The target is gas vesicle protein GvpG from unclassified Planctomycetota, possibly just one domain of it.

Target sequence: MFLIDDILLAPLKGLAAVCRQVQDAARQELDGQHKAALAALAELHKELESGRIEEEEFDVQEARLLEQLESIERTLNPEG

Starting nanobody, numbered sequentially along the chain: EVQLLESGGGLVQPGGSLRLSCAASGRTSSTYSIGWFRQAPGKGREFVATISPLGLLIYYGDSVKGRFTISRDNSKNTAYLQMNSLRAEDTAVYYCAATRISSSKAAREGYYDYWGQGTQVTVSS

Computed backbone of the complex, before any changes:
Amino acid sequence: MFLIDDILLAPLKGLAAVCRQVQDAARQELDGQHKAALAALAELHKELESGRIEEEEFDVQEARLLEQLESIERTLNPEG
Amino acid sequence: EVQLLESGGGLVQPGGSLRLSCAASGRTSSTYSIGWFRQAPGKGREFVATISPLGLLIYYGDSVKGRFTISRDNSKNTAYLQMNSLRAEDTAVYYCAATRISSSKAAREGYYDYWGQGTQVTVSS
């Protein structure tokens, strides 16, 4: 039994729906990572203010978080 | 790659107030600390204030503590310097600048990578 026109097109429609679900999940994960990075940065600032870390360690950790934020924001908004 | 433009300077009487704006443009400008420095004629640059990317760390120069307030709005990529109780000695060209440093080192002009062109503030009766 060979595929009829509707059977041939059904896999393409199903693939498009799966691709959309993957795109939505990826966007949601990136938004979550962005939110988590902002929260980690805020916590790092609180640690500095409370004296739990020294300025040299703060500068290193902040630079890592800021680079992460820049990378996430570039992916979400590739036009810059 | 960050470009900075100051605005809001002008002539104001002693005791008056003025708000400066520093509009930042370019990729990732929201991840920089924004600082204000000023330079009176014939003098070196003096640290005024700095604000971290999240606005949680703020430092003021001793001469402006209690009179000036720095803030930022990352949705507009703009930092503000509210200057109250102005005095004649506040007369200077005010520069905004950007750095990736948010610790107390951000009070030192040598850590700043990008600079604006400056805006004149004159306090005179």

Every structure and binding effect described here is a computed prediction, not a measurement.

The first candidate makes two substitutions in the nanobody's CDR1, T28F and S29F. T28 rests against the target's E70, while S29 has no lasting contact. The pair is predicted to bind more tightly than the starting design and becomes the running best. F28 spans the target's E70 and R74, and the binder's R27 gains a hydrogen bond to the backbone of N77, although T31 loses its bond to E70. F29 stays clear of the target. The ring's broader surface at 28 may help, but neither substitution is tested alone.

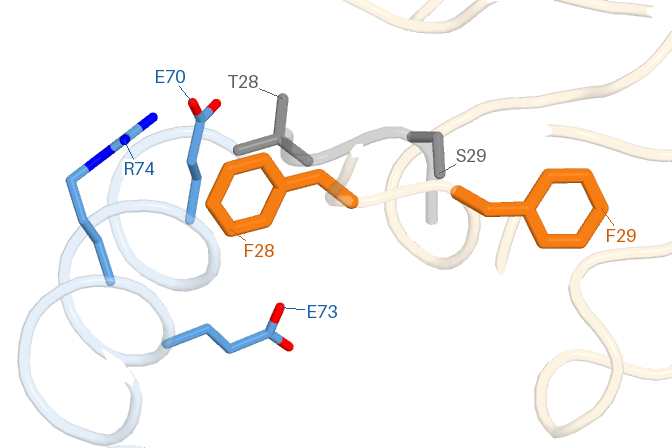
T28F and S29F near the target's E70, E73 and R74, with old side chains in gray, new ones in orange and target residues in blue. Throughout, dashed lines are the polar contacts of just the one model drawn; a bond that most other predictions lack is treated as absent in the text.

In CDR2, L54W replaces a leucine lying against the target's L41 and A42. Predicted binding is essentially unchanged, so the leucine stays. Tryptophan keeps L41 and reaches L38 and L69 but gives up A42, apparently trading one set of hydrophobic contacts for a comparable one.

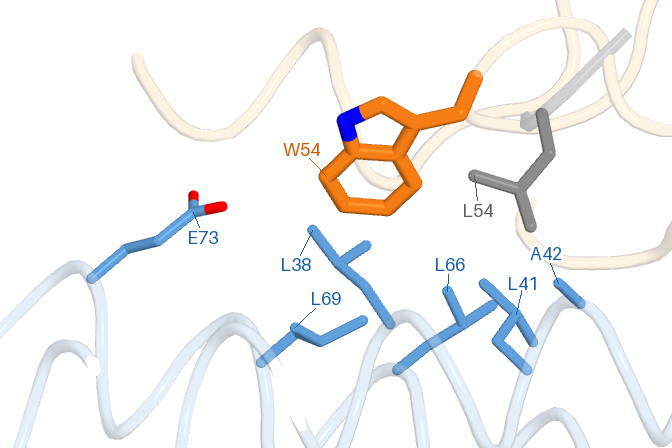
L54W among the target's L38, L41, A42, L66, L69 and E73.

Y59D exchanges a CDR2 tyrosine that only grazes the target's L48. It is predicted to make little difference to binding and is not kept. The aspartate makes no stable contact, which suggests that the tyrosine's light touch contributes little.

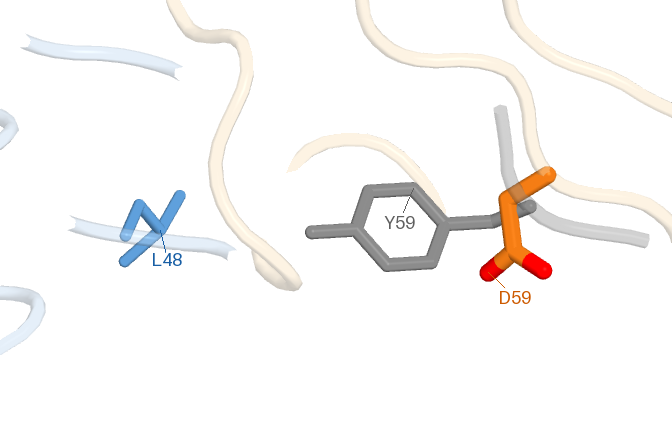
Y59D beside the target's L48.

The next candidate combines L54M and Y59V, altering both the leucine on the target's L41 and A42 and the tyrosine near L48. It is predicted to bind more weakly and is dropped. The binder shifts, M54 only brushes L41, and V59 is out of contact. The binder's L56 and L57 also lose A42 and H45, respectively. Since position 59 tolerates aspartate, looser packing at 54 is the likelier cause, though this is not isolated.

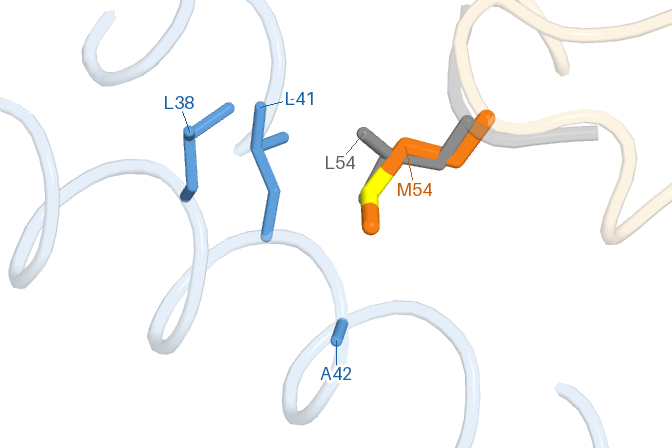
L54M with the target's L38, L41 and A42.

In CDR3, R100 lies along the target's L66 and forms a salt bridge with E70. The substitution R100Y is predicted to destabilize the complex severely, and arginine is retained. No reliable binding arrangement emerges. Tyrosine could offer a surface to L66, but it has no positive charge for E70, a plausible reason for the loss.

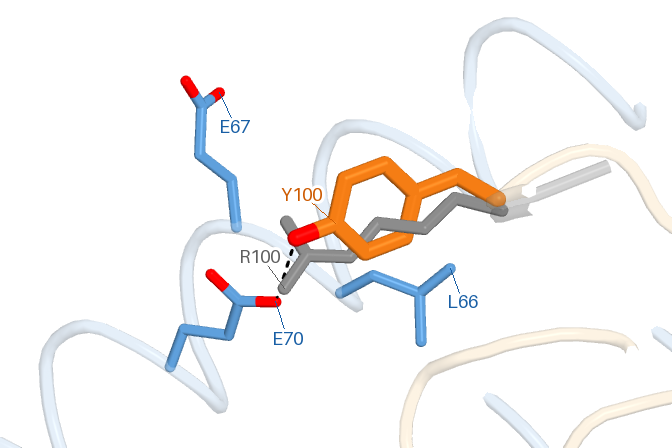
R100Y near the target's L66, E67 and E70.

A107L enlarges a CDR3 alanine that has no persistent contact with the target. This candidate is predicted to improve binding and becomes the running best, with F28 and F29 carried along. The leucine makes no lasting contact either, so the contacts do not explain the gain.

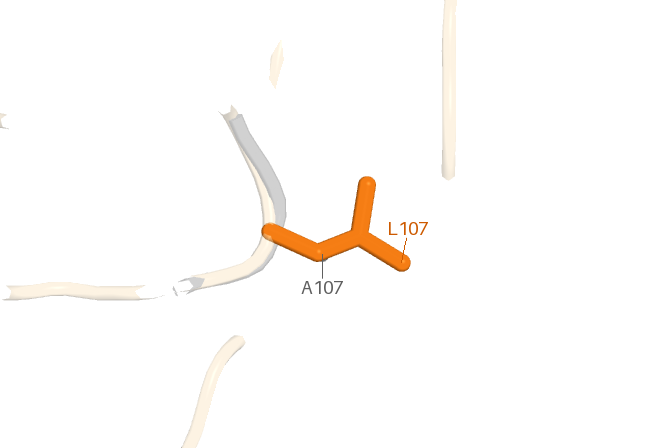
A107L, with no target residue close enough to be drawn.

R100I returns to the arginine that engages the target's L66 and E70. The candidate is predicted to bind far more weakly and is set aside. Again the binder finds no dependable placement. Neither an aromatic nor a branched hydrophobic residue stands in for arginine, which points to a need for its charge and reach.

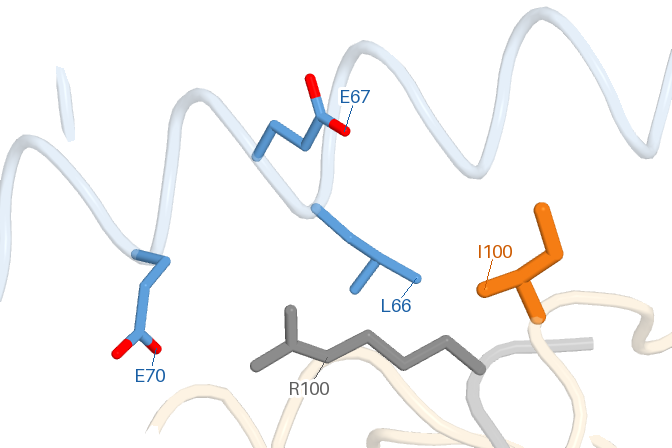
R100I near the target's L66, E67 and E70.

S52L and L56Q arrive together in CDR2, where S52 skims the target's H45 and L56 sits against A42 and H45. They are predicted to diminish binding sharply, and neither is kept. The modelled placement is too uncertain to assign new contacts. Leucine may crowd position 52, or polar glutamine may suit the surface at A42 poorly, and the two effects cannot be separated.

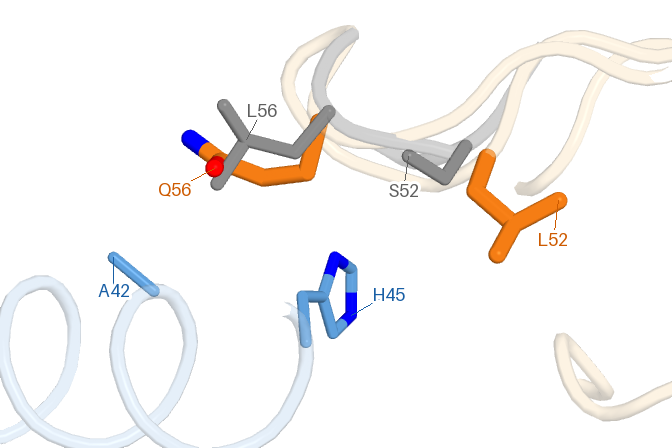
L56Q and S52L with the target's A42 and H45, the variant laid onto the earlier design's pose.

L57Y puts an aromatic ring in place of the CDR2 leucine that contacts the target's H45 and E49. It is predicted to impair binding greatly, leaving the running best as it is. Tyrosine keeps both partners and adds L48, but the binder's S102 loses its packing against the target's F58. The larger side chain may disturb the neighboring CDR3 contacts.

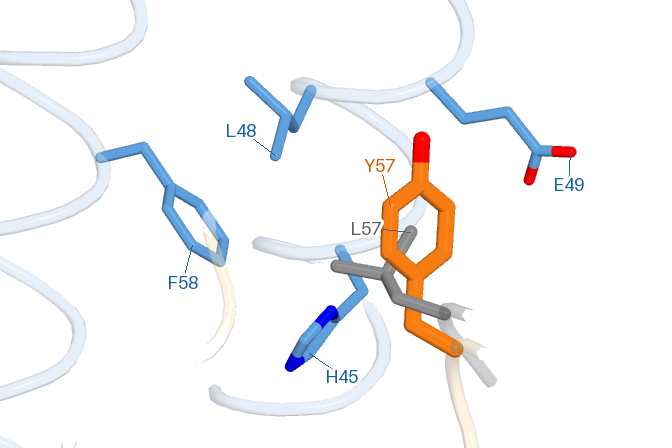
L57Y among the target's H45, L48, E49 and F58.

Back in CDR1, T31L replaces a threonine that now makes only glancing contact with the target's L66, L69 and E73. The substitution is predicted to stabilize the complex and joins the running best. L31 settles against L66, L69 and E70, while the binder's F28 loses a contact with E73. The longer nonpolar side chain probably covers the target's leucines better than small, polar threonine can.

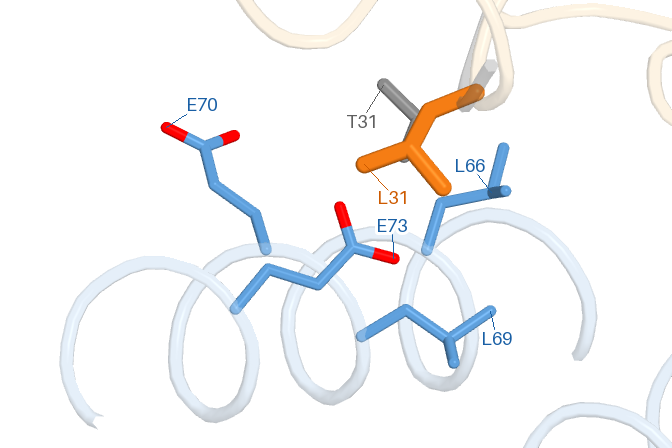
T31L facing the target's L66, L69, E70 and E73.

L31W then enlarges this leucine, which rests on the target's L66, L69 and E70. The candidate is predicted to bind more weakly, so L31 remains. Tryptophan touches L38, L41, L66, L69 and E73 and hydrogen-bonds to E73, but leaves E70. Wider contact evidently need not mean a better fit, and the site may favor a medium-sized side chain.

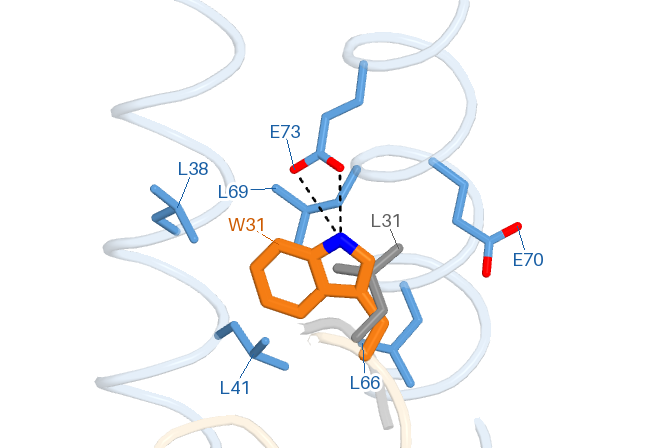
L31W among the target's L38, L41, L66, L69, E70 and E73.

S102K and S103R bring positive charges into CDR3. Both serines lie against the target's F58. S102 also hydrogen-bonds to E62, while S103 touches E55 and bonds to D59. Together the substitutions are predicted to destabilize the complex greatly and are discarded. K102 lies on A63 and L66 instead, R103 hardly reaches D59, and the binder's L31, L54 and L56 all lose contacts. Although this part of the target is acidic, long basic side chains seem unable to reproduce the serines' close fit.

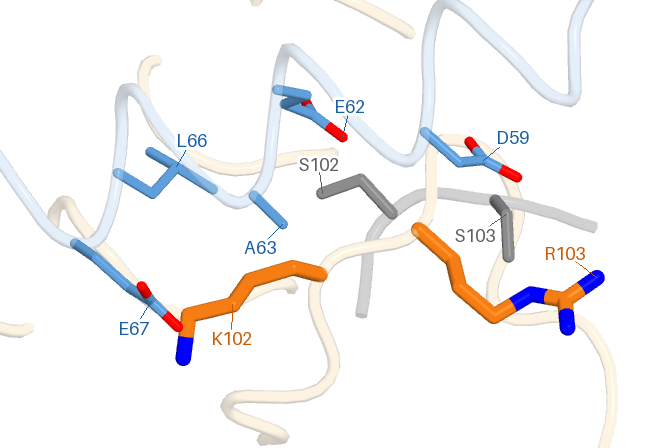
S102K and S103R with the target's D59, E62, A63, L66 and E67, the old binder laid onto the new pose.

Another CDR3 pair, R100G and S103N, changes the arginine on the target's L66 and E70 and the serine on E55, F58 and D59. This candidate is predicted to bind much more weakly and goes no further. The binder adopts a different pose, with neither new residue in sustained contact. Losing the salt bridge would fit the earlier results at 100, but N103 may share the responsibility.

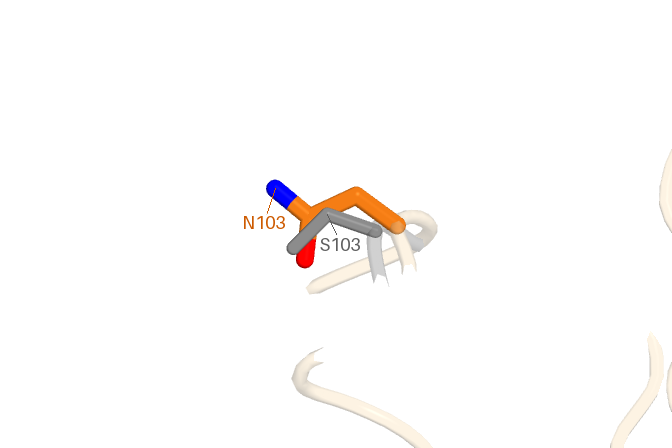
S103N, with the old binder laid onto the new pose and no target residue close enough to be drawn.

R27M and F28R move CDR1's arginine along by one position. R27 hydrogen-bonds to the backbone of the target's N77, touches G80 and sits near the like charge of R74, while F28 covers E70 and R74. Predicted binding stays about level, and the running best is unchanged. M27 loses contact, but R28 takes over the N77 bond and lies against E73, R74 and G80, still close to the positive charge. The arginine's old role seems largely preserved from its new position.

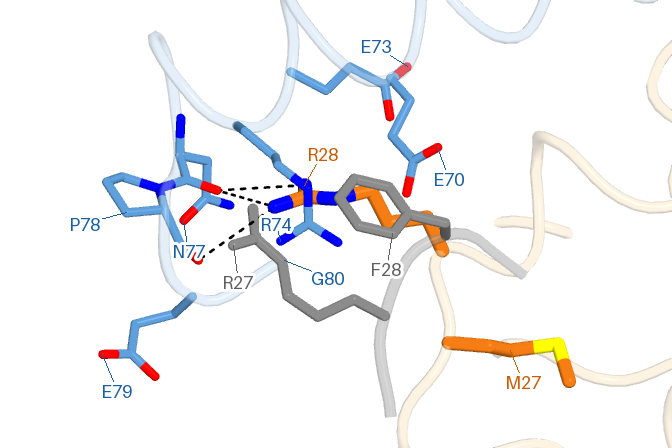
F28R and R27M with the target's E70, E73, R74, N77, P78, E79 and G80.

I101K alters a CDR3 isoleucine at the fringe of the target's D59 and E62. No appreciable change in binding is predicted, and isoleucine stays. Lysine is just as marginally in contact and forms no salt bridge, so mere proximity to acidic residues appears to offer little.

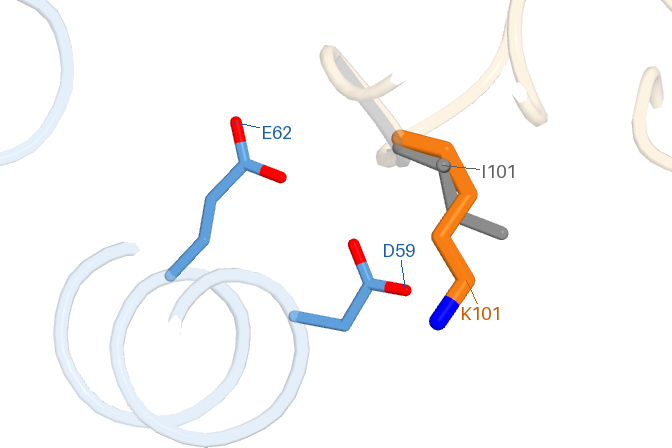
I101K near the target's D59 and E62.

L57F revisits the CDR2 leucine, which in the running best touches the target's H45, E49 and F58. The substitution is predicted to diminish binding and is not adopted. Phenylalanine keeps H45 and E49 but exchanges F58 for L48. Since it lacks tyrosine's hydroxyl, the ring itself seems a poorer fit than leucine.

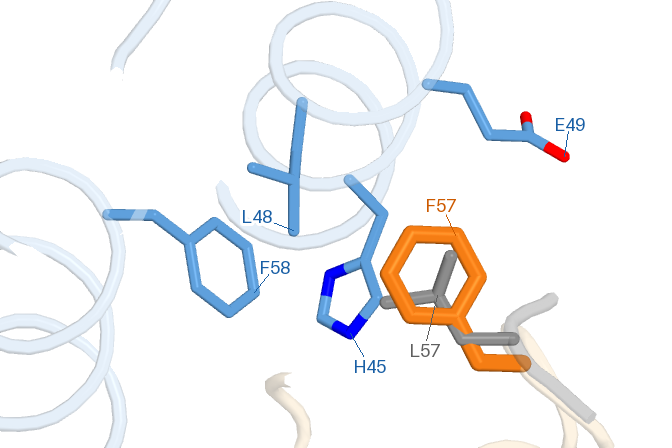
L57F among the target's H45, L48, E49 and F58.

L57E gives the same position, still in contact with the target's H45, E49 and F58, a negative charge. This is predicted to impair binding, and leucine is kept. Glutamate hydrogen-bonds to H45 but loses F58 and lies near the negatively charged E49, while the binder's L54 comes away from L41 and A42. Repulsion and lost packing probably outweigh the new bond.

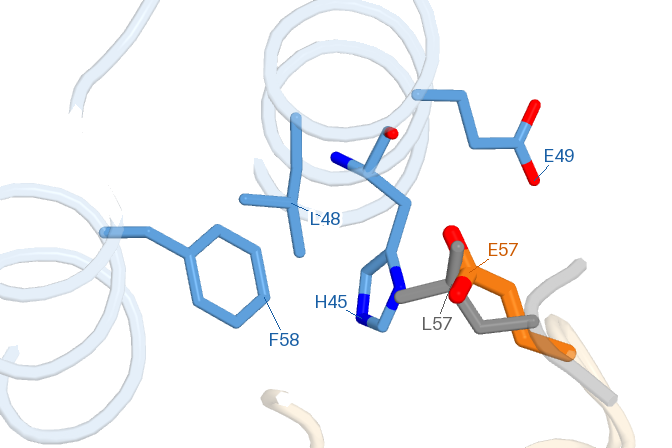
L57E among the target's H45, L48, E49 and F58.

The best design overall carries T28F, S29F, T31L and A107L. It is predicted to bind far more tightly than the starting nanobody, and its interface is modelled with confidence.

Final sequence: EVQLLESGGGLVQPGGSLRLSCAASGRFFSLYSIGWFRQAPGKGREFVATISPLGLLIYYGDSVKGRFTISRDNSKNTAYLQMNSLRAEDTAVYYCAATRISSSKALREGYYDYWGQGTQVTVSS

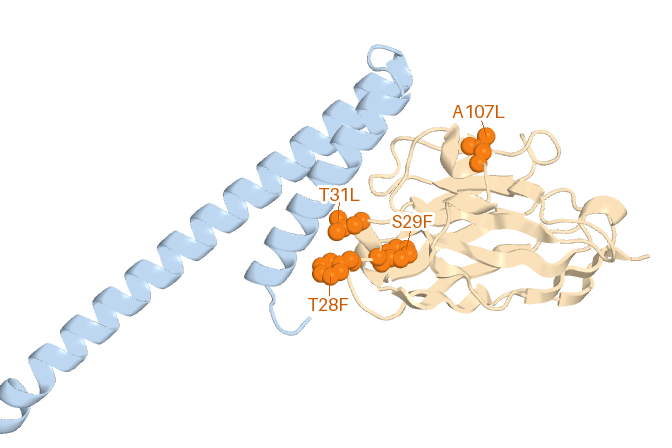
The whole final complex, with the target in pale blue, the binder in pale orange and side chains that differ from the start as orange spheres.

Against this target, the predictions favor moderately sized hydrophobic side chains on the helical surface. In the binder, that means leucine at 31 for the target's L66, L69 and E70, leucines at 54 and 56 for L41, A42 and H45, and leucine at 57 for H45, E49 and F58. Position 54 also tolerates tryptophan. For the target's acidic residues, they favor R100 paired with E70 and small serines at 102 and 103 hydrogen-bonding to E62 and D59, supported by S104 on E55 and K105 on D59, which were never varied.

At the edge, the favored design has F28 against the target's R74 and R27 reaching N77, though the M27 and R28 pair does about as well. It also includes F29 and L107, neither in steady contact. Changes at 59 or 101 alone offer no predicted gain. The predictions argue against replacing R100, against tryptophan at 31, and against an aromatic ring or glutamate at 57. They also disfavor long basic residues at 102 and 103 together, L52 with Q56, and M54 with V59.